The target is the recombination-associated protein RdgC.

Target sequence: MDLKKLVVDTKSTWIDFAGLDGFEVEVANLSRKELNGLRKRCTTSKFSRKTRMVEEVLDDEKFVTEFSRASVLNWKGLTLDHLQTLLLIDAGDEDLSKEVDFSVENAEVLVSQSSEFDTWLNEVVFDLENFRSRPAKAVPRKTGGAVQTK

Starting minibinder: MLEELRRNPRYSRVFKSFRGIVDVEIEYADGPDGRRKAYVFIYNDDNGLAKLRFDDEDEAERVVRALKELAQ

Predicted structure:
Amino acid sequence: MDLKKLVVDTKSTWIDFAGLDGFEVEVANLSRKELNGLRKRCTTSKFSRKTRMVEEVLDDEKFVTEFSRASVLNWKGLTLDHLQTLLLIDAGDEDLSKEVDFSVENAEVLVSQSSEFDTWLNEVVFDLENFRSRPAKAVPRKTGGAVQTK
Amino acid sequence: MLEELRRNPRYSRVFKSFRGIVDVEIEYADGPDGRRKAYVFIYNDDNGLAKLRFDDEDEAERVVRALKELAQ
Repeated sequence: MDLKKLVVDTKSTWIDFAGLDGFEVEVANLSRKELNGLRKRCTTSKFSRKTRMVEEVLDDEKFVTEFSRASVLNWKGLTLDHLQTLLLIDAGDEDLSKEVDFSVENAEVLVSQSSEFDTWLNEVVFDLENFRSRPAKAVPRKTGGAVQTK
Repeated sequence: MLEELRRNPRYSRVFKSFRGIVDVEIEYADGPDGRRKAYVFIYNDDNGLAKLRFDDEDEAERVVRALKELAQ
């Protein structure tokens, strides 16, 4: 019982994306049980002619979608400049300081197409230490630290 | 194989931090183009987890064999 009094876990937290100043992502912890649930929901049965047995195979597109939706909850401060380092994009004449809003669809693009983002995401969502109730590393993005008090 | 993976930033956490691997799982996935991929799930004794995706099934299987030798 007393372990509960010593450790207070959170489901989600805001984490700075390393190397991209101002880019913060709200991520959710995924336990082994939750991950197994995702895997089962995305699994189909196929007959394998090689083994002559029914095998279970993940629908990869569905799994990436479900994983992204479960693990990436929000972000702020993602600029086109940041995005150029995460993806091969053509920003054309756009202002590189322009921000890209969070959406489920945009998150799926990052998870599926940016190996740097995918690698980072896996490092943080499965590391239980990030979700402890000691928020020493969870720093919300504030606009420049300028006076926001009325 | 393992030395190449240790130099790869995508796998560096697995080989630097996973001293207490307790389980390794592989699962196959089909994409919309019918190409098969593999996922390797790695668990350690500190409740840590890693997820690796492979486009090459044979590479994934070699990695699983190597990791299972580390998972005493």

All structures and binding effects described here are computed, not measured, and may be mistaken.

## Mutant 1: positions 10, 23 and 29

The binder substitutions Arg10→Leu, Asp23→Asn and Ala29→Glu are strongly disfavored by the calculation relative to the starting design, our first template. No reliable complex emerges, so we can only reason from the old contacts. Binder Arg10 has no lasting partner, but Asp23 forms a salt bridge with target Arg32, and Ala29 lies against target Leu58 and Asp60. Asparagine gives up the charge pair, while glutamate would probably be repelled by Asp60.

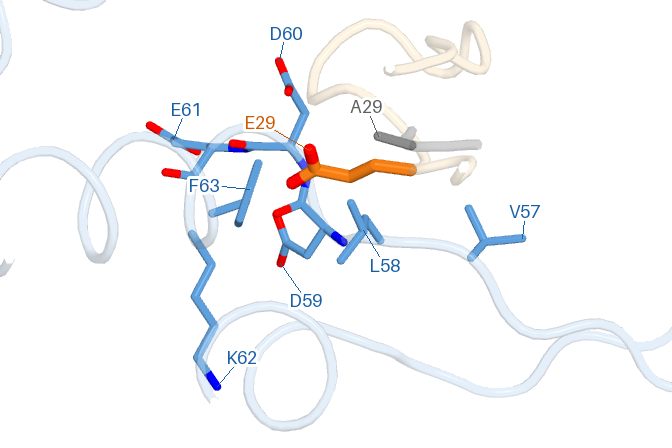
Ala29→Glu overlaid near target Leu58 and Asp60, with the old side chain gray, the new one orange and target residues blue. Throughout, dashed lines are the polar contacts of just the one model drawn; the text counts only contacts that most of the models share.

## Mutant 2: across three strands

Ile26→Val, Ala29→Glu, Tyr43→Glu and Lys51→Tyr are heavily disfavored, and the binder's placement becomes uncertain. In the template, Tyr43 rests on target Arg32, Lys51 reaches target Phe63, Phe67, Asn122 and Phe126, and Ile26 makes no steady contact. Losing the ring at 43, adding a rigid one at 51 and again putting an acid beside target Asp60 could each contribute.

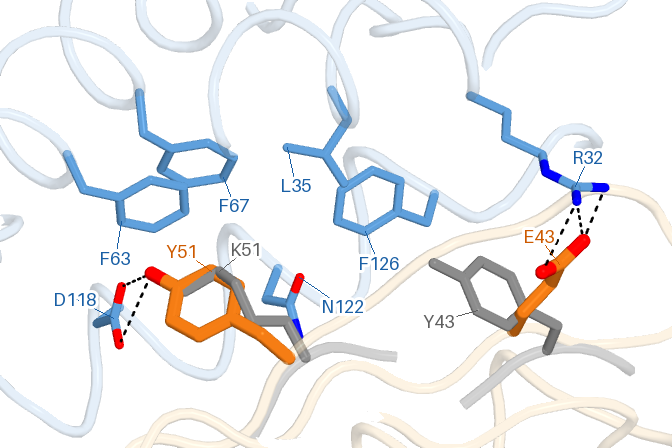
Lys51→Tyr and Tyr43→Glu with target Arg32, Phe63, Phe67 and Phe126.

## Mutant 3: positions 13, 43 and 47

The calculation strongly disfavors Arg13→Trp, Tyr43→Glu and Asn47→Gly, finding no convincing way to seat the binder. Template Arg13, in the second helix, only grazes target Asn122, Glu123 and Asp127, and Asn47 has no regular partner. Of the three, only Tyr43 packs firmly. Glutamate might seem a good match for its partner, target Arg32, but a charge may not replace a ring's broad surface.

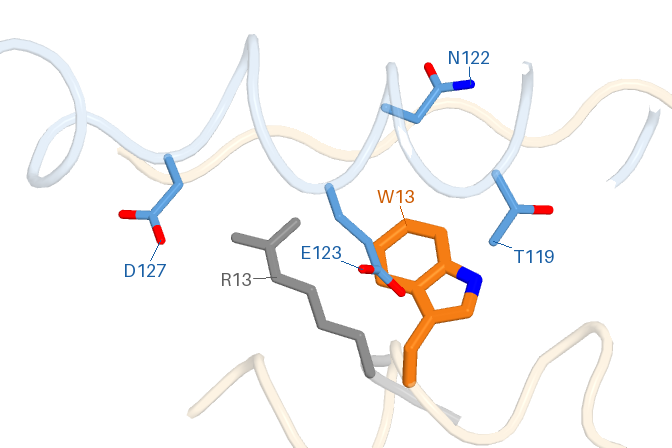
Arg13→Trp overlaid near target Asn122, Glu123 and Asp127.

## Mutant 4: positions 13, 25, 30 and 49

Together, Arg13→Gly, Glu25→Lys, Asp30→Val and Leu49→His are disfavored by a wide margin, with no dependable pose. Two acids disappear from the binder's first strand: Glu25, paired with target Arg32 and Arg39, and Asp30, paired with target Lys46. Lysine at 25 would likely repel those arginines. Histidine also brings polarity against target Leu35 and Phe126, and glycine may loosen the binder's helix.

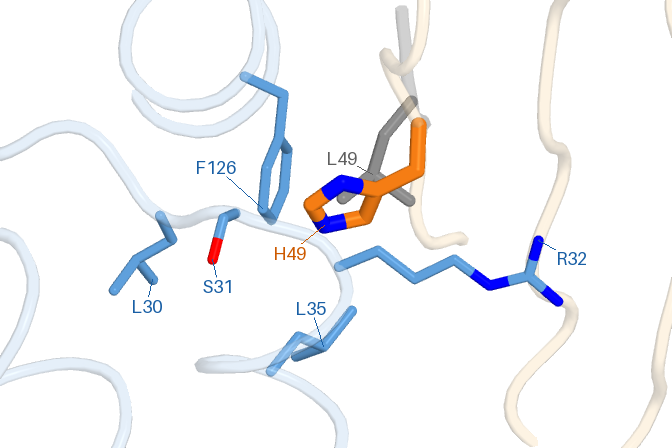
Leu49→His overlaid near target Leu30, Leu35 and Phe126.

## Mutant 5: two hydrophobic positions

Phe41→Asp with Leu49→Ala is sharply disfavored, and the complex is poorly defined. Both original side chains cover target Leu35, with Phe41 also meeting target Arg39 and Leu49 meeting target Phe126. Burying a carboxylate beside leucine is costly because it must shed its water, so I suspect the aspartate, though this pair cannot separate the two effects.

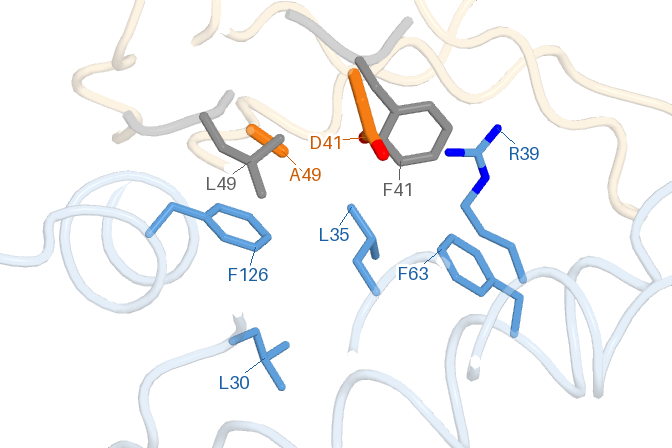
Leu49→Ala and Phe41→Asp overlaid near target Leu35, Arg39 and Phe126.

## Mutant 6: the first two strands

Asp23→Leu, Tyr28→Met, Asp30→Glu and Tyr39→Phe are disfavored. Binder positions 28 and 30 keep their backbone hydrogen bonds, and Glu30 still pairs with target Lys46. However, Leu23 loses the salt bridge to target Arg32, and Phe39 packs as before but cannot hydrogen-bond to target Asp60. These losses seem to outweigh the gains, which include a salt bridge between binder Lys51 and target Asp118.

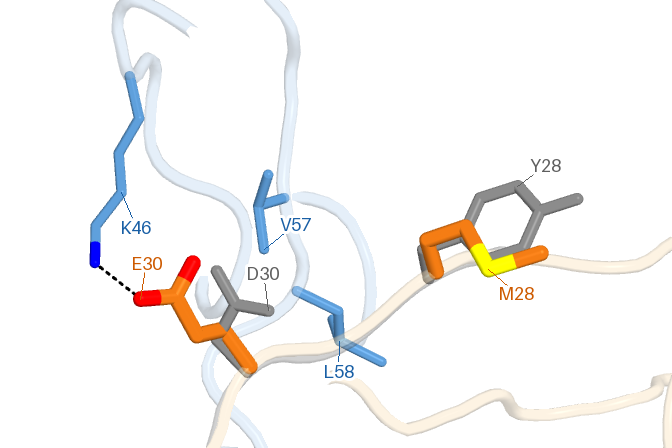
Asp30→Glu and Tyr28→Met with target Lys46, Val57 and Leu58.

## Mutant 7: the second strand's rings

With Tyr39→Lys and Phe41→Ile, the design is strongly disfavored and has no trustworthy placement. Template Tyr39 covers target Leu58 and Phe63 while hydrogen-bonding to Asp60, and binder Phe41 extends that aromatic surface toward target Leu35. Lysine could in principle pair with Asp60, but neither it nor the smaller, branched isoleucine is likely to reproduce the packing.

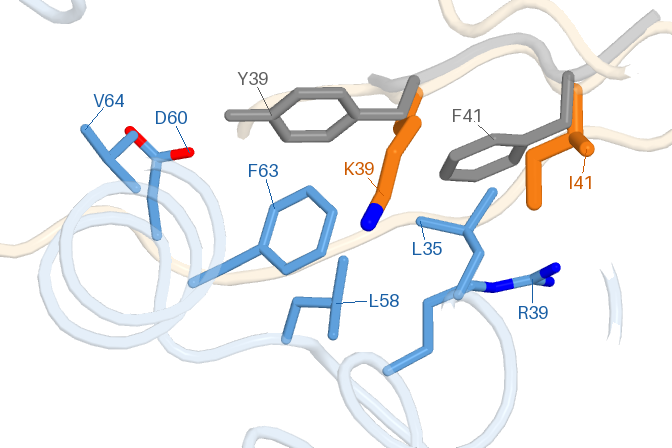
Tyr39→Lys and Phe41→Ile overlaid near target Leu35, Leu58, Asp60 and Phe63.

## Mutant 8: the third strand

Leu49→Ala with Lys51→Met is favored by the calculation and becomes the template. Met51 lies against target Phe63 and Phe126, offering a flexible chain without lysine's charge, while Ala49 only brushes the surface that leucine covered. The smaller residue may let the strand settle closer: binder Ala50 now meets target Phe126, and binder Asn47 makes a backbone hydrogen bond with target Arg32. Binder Tyr43 also gains a hydrogen bond to target Asn36, although binder Arg53 leaves target Asp60. That alanine is accepted here adds to the suspicion of Asp41 in mutant 5.

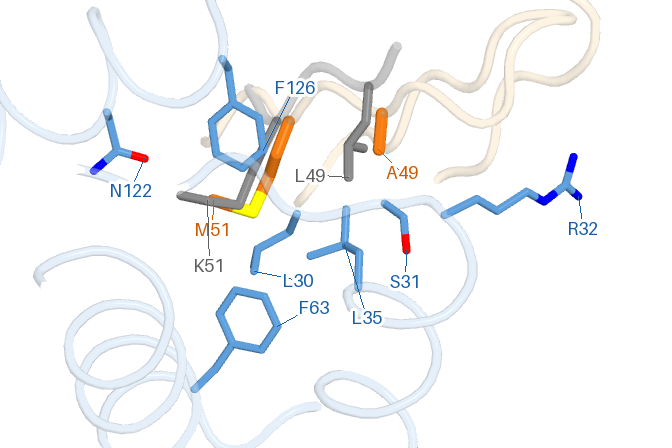
Lys51→Met and Leu49→Ala overlaid near target Leu35, Phe63 and Phe126.

## Mutant 9: positions 43 and 53

Against the new template, Tyr43→Glu and Arg53→Ile are heavily disfavored, leaving no credible complex. Binder Tyr43 had packed against target Arg32 and hydrogen-bonded to Asn36 and Arg39, while binder Arg53 had paired with target Asp118. Every mutant carrying Glu43 has fared badly, which is suggestive, although it never appears alone.

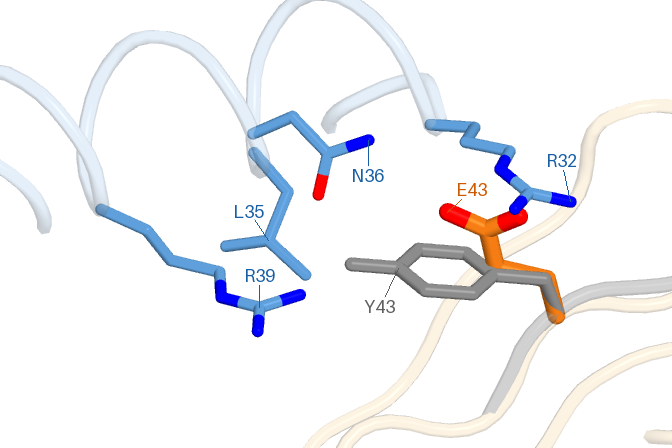
Tyr43→Glu overlaid near target Arg32, Asn36 and Arg39.

## Mutant 10: positions 27, 30, 43 and 51

Glu27→Asp, Asp30→Leu, Tyr43→Met and Met51→Ser are strongly disfavored. Binder Asp27 still reaches target Arg39, but Leu30, despite intact backbone pairing, loses the salt bridge to target Lys46. Met43 touches target Arg32 without tyrosine's hydrogen bonds. Ser51 trades packing against target Phe63 and Phe126 for a hydrogen bond to Asn122, probably a poor exchange on so hydrophobic a patch.

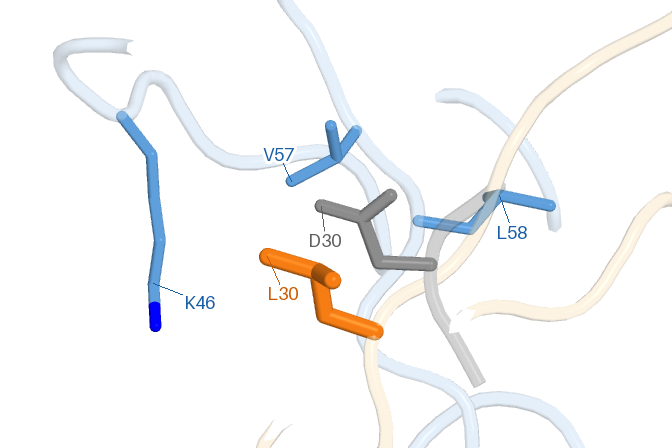
Asp30→Leu with target Lys46, Val57 and Leu58.

## Mutant 11: positions 6, 33, 49 and 51

The calculation disfavors Arg6→Ile, Asp33→Gly, Ala49→Leu and Met51→Lys. Positions 6 and 33 make no steady target contact, so this is nearly a reversal of mutant 8. Leu49 and Lys51 recover their old packing, but binder Asn47 loses its backbone bond to target Arg32, and binder Ala50 comes off target Phe126. This supports the idea that alanine and methionine together seat the strand better.

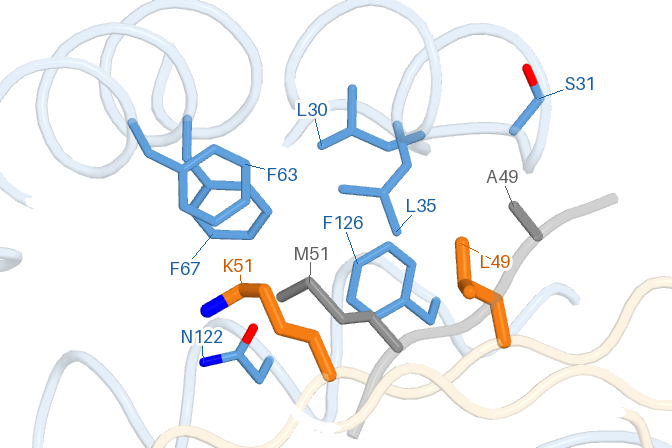
Met51→Lys and Ala49→Leu with target Leu35, Phe63, Asn122 and Phe126.

## Mutant 12: positions 18, 23, 25 and 41

Combining Phe18→Asn, Asp23→Asn, Glu25→Trp and Phe41→Leu is greatly disfavored, and no clear binding mode is predicted. Binder Phe18 has no steady partner, but the two acids had engaged target Arg32 and Arg39, and Phe41 had spanned target Leu35, Arg39 and Phe63. Removing both charges while shrinking the nearby ring plausibly undermines this whole patch.

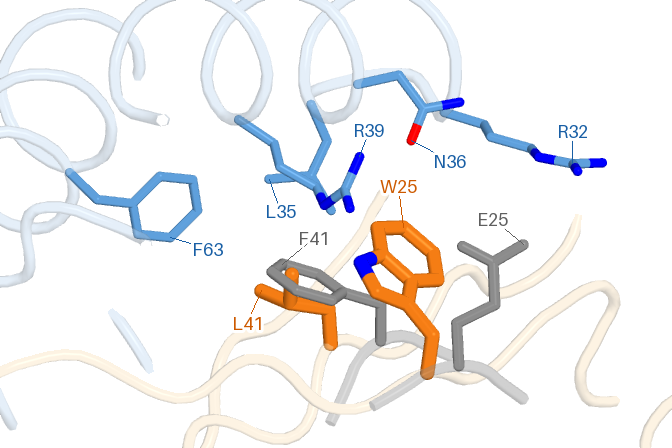
Phe41→Leu and Glu25→Trp with target Arg32, Leu35, Arg39 and Phe63.

## Mutant 13: positions 23, 25, 29 and 50

Asp23→Leu, Glu25→Leu, Ala29→Tyr and Ala50→Ser are disfavored by a large margin. The leucines forfeit the salt bridges to target Arg32 and Arg39, and Ser50 only skims target Phe126. The binder also shifts, and its Asp30 loses both the charge pair with target Lys46 and the backbone bond to target Leu58. Tyr29 keeps alanine's partners, but its bulk may pry the paired strands apart.

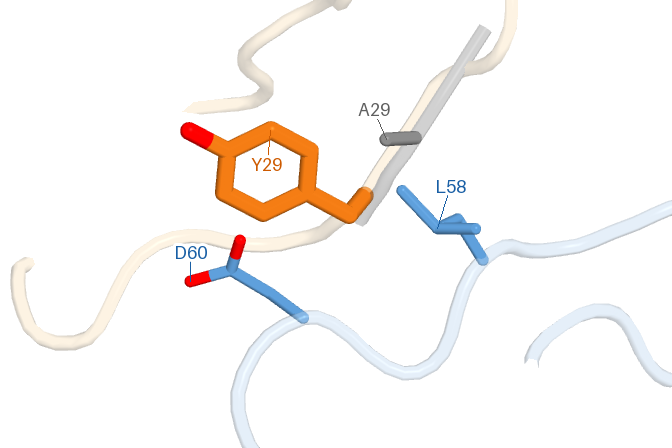
Ala29→Tyr with target Leu58 and Asp60.

## Mutant 14: positions 30, 37, 48 and 50

The calculation favors Asp30→Glu, Lys37→Arg, Gly48→Arg and Ala50→Gln, and all four enter the template. Glu30 and Arg37 preserve the salt bridges to target Lys46 and Asp60, respectively. Where glycine hardly reached target Leu128, Arg48 lies against it and forms a salt bridge with target Asp9. Gln50 also meets Leu128, replacing alanine's contact with target Phe126. Reaching these target loops is the likeliest benefit, though no substitution is isolated.

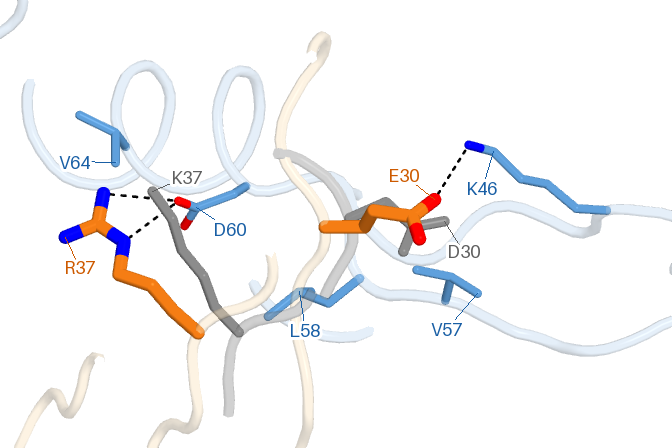
Asp30→Glu and Lys37→Arg with target Lys46, Leu58 and Asp60.

## Mutant 15: positions 25, 29, 48 and 49

Glu25→Asp, Ala29→Lys, Arg48→Leu and Ala49→Leu are strongly disfavored, with no reliable placement. Leu48 cannot keep the salt bridge to target Asp9, and the shorter Asp25 may struggle to reach target Arg39. Enlarging both alanines could also crowd places where the two backbones approach closely.

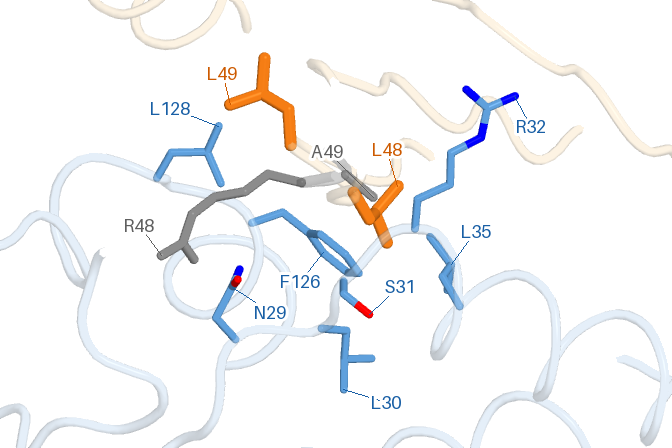
Arg48→Leu and Ala49→Leu overlaid near target Asn29, Leu35, Phe126 and Leu128.

## Mutant 16: positions 47 and 58

Asn47→Asp with Asp58→Arg is essentially neutral, so the template stays. Binder position 47 bonds to target Arg32 through its backbone, which either residue can supply, and position 58, in the binder's third helix, has no steady target contact. Elsewhere, binder Glu27 gains packing against target Arg39 while binder Gln50 leaves target Leu128, changes that may cancel.

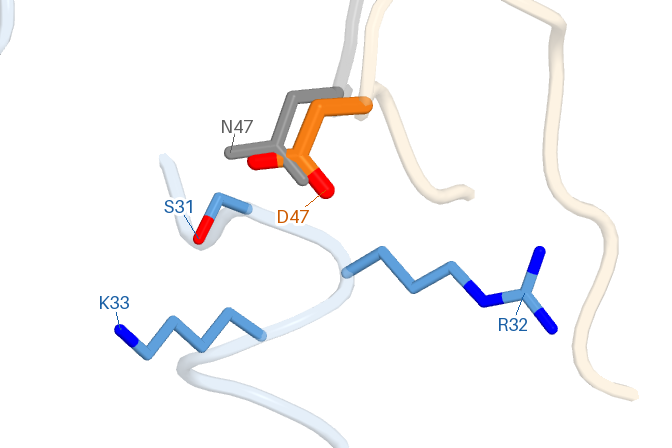
Asn47→Asp with target Ser31, Arg32 and Lys33.

## Mutant 17: positions 26, 43 and 44

Ile26→Leu, Tyr43→Phe and Asn44→Met are favored and carried forward. Phe43 gives up the hydrogen bonds to target Asn36 and Arg39 but lies against Arg32 and Asn36, suggesting that the ring matters more than the hydroxyl. Position 26 still has no steady partner, position 44 still only grazes target Leu128, and binder Arg13 loses its contacts with target Phe126. The contacts do not clearly explain the gain.

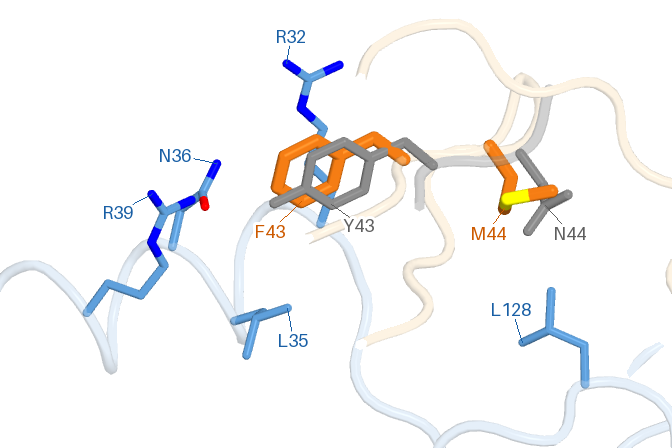
Tyr43→Phe and Asn44→Met with target Arg32, Asn36, Arg39 and Leu128.

## Mutant 18: positions 13 and 30

Arg13→Trp with Glu30→Asp comes out disfavored. Trp13 contacts target Asn122 and Glu123 instead of Asp127, and binder Gln50 slips off target Leu128. Asp30 keeps its backbone bonds but loses the salt bridge to target Lys46. Aspartate made that bridge in earlier templates, so its shorter reach is at most a partial explanation.

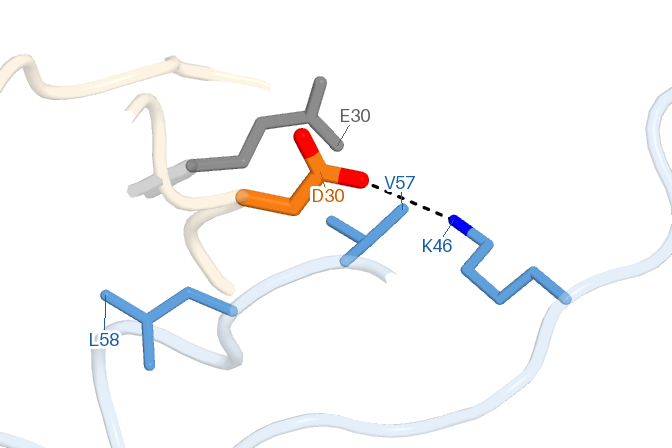
Glu30→Asp with target Lys46, Val57 and Leu58.

## What the predictions favor

The best design is mutant 17, which the calculation strongly favors over the start and models with a confident interface.

Final sequence: MLEELRRNPRYSRVFKSFRGIVDVELEYAEGPDGRRRAYVFIFMDDNRAQMLRFDDEDEAERVVRALKELAQ

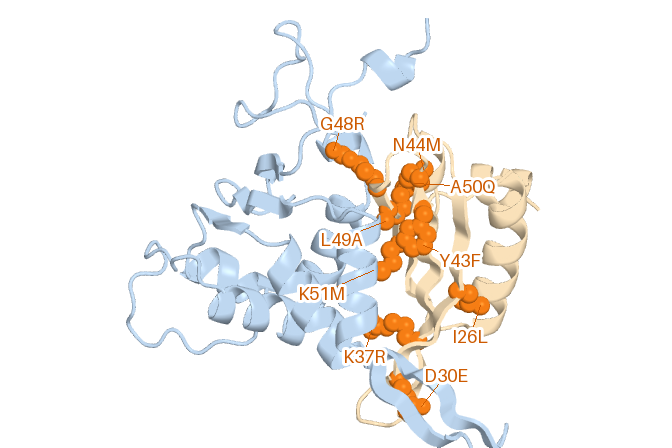
The whole final complex, with the target pale blue, the binder pale orange and side chains that differ from the start as orange spheres.

The predictions favor an acidic first strand that pairs its backbone with target Leu58 and Asp60. Binder Asp23 meets target Arg32, Glu25 and Glu27 meet target Arg39, and Glu30 meets target Lys46, while position 29 stays small.

On the second strand, they favor a base at 37 for target Asp60 and aromatic rings at 39, 41 and 43. Tyr39 covers target Leu58 and Phe63 and offers its hydroxyl to Asp60, Phe41 covers target Leu35, and Phe43 lies on target Arg32 and Asn36.

On the third strand, the preferred combination is a small residue at 49 and a flexible hydrophobic one at 51, facing target Phe63 and Phe126. Long polar side chains at 48 and 50 reach the target loops around Asp9 and Leu128, and Arg53 pairs with target Asp118.

Because substitutions always came in groups, these preferences remain inferences. With that caution, the predictions argue against stripping the first strand's acids, enlarging position 29, replacing the second strand's rings with charged or aliphatic residues, or putting a polar side chain at 51.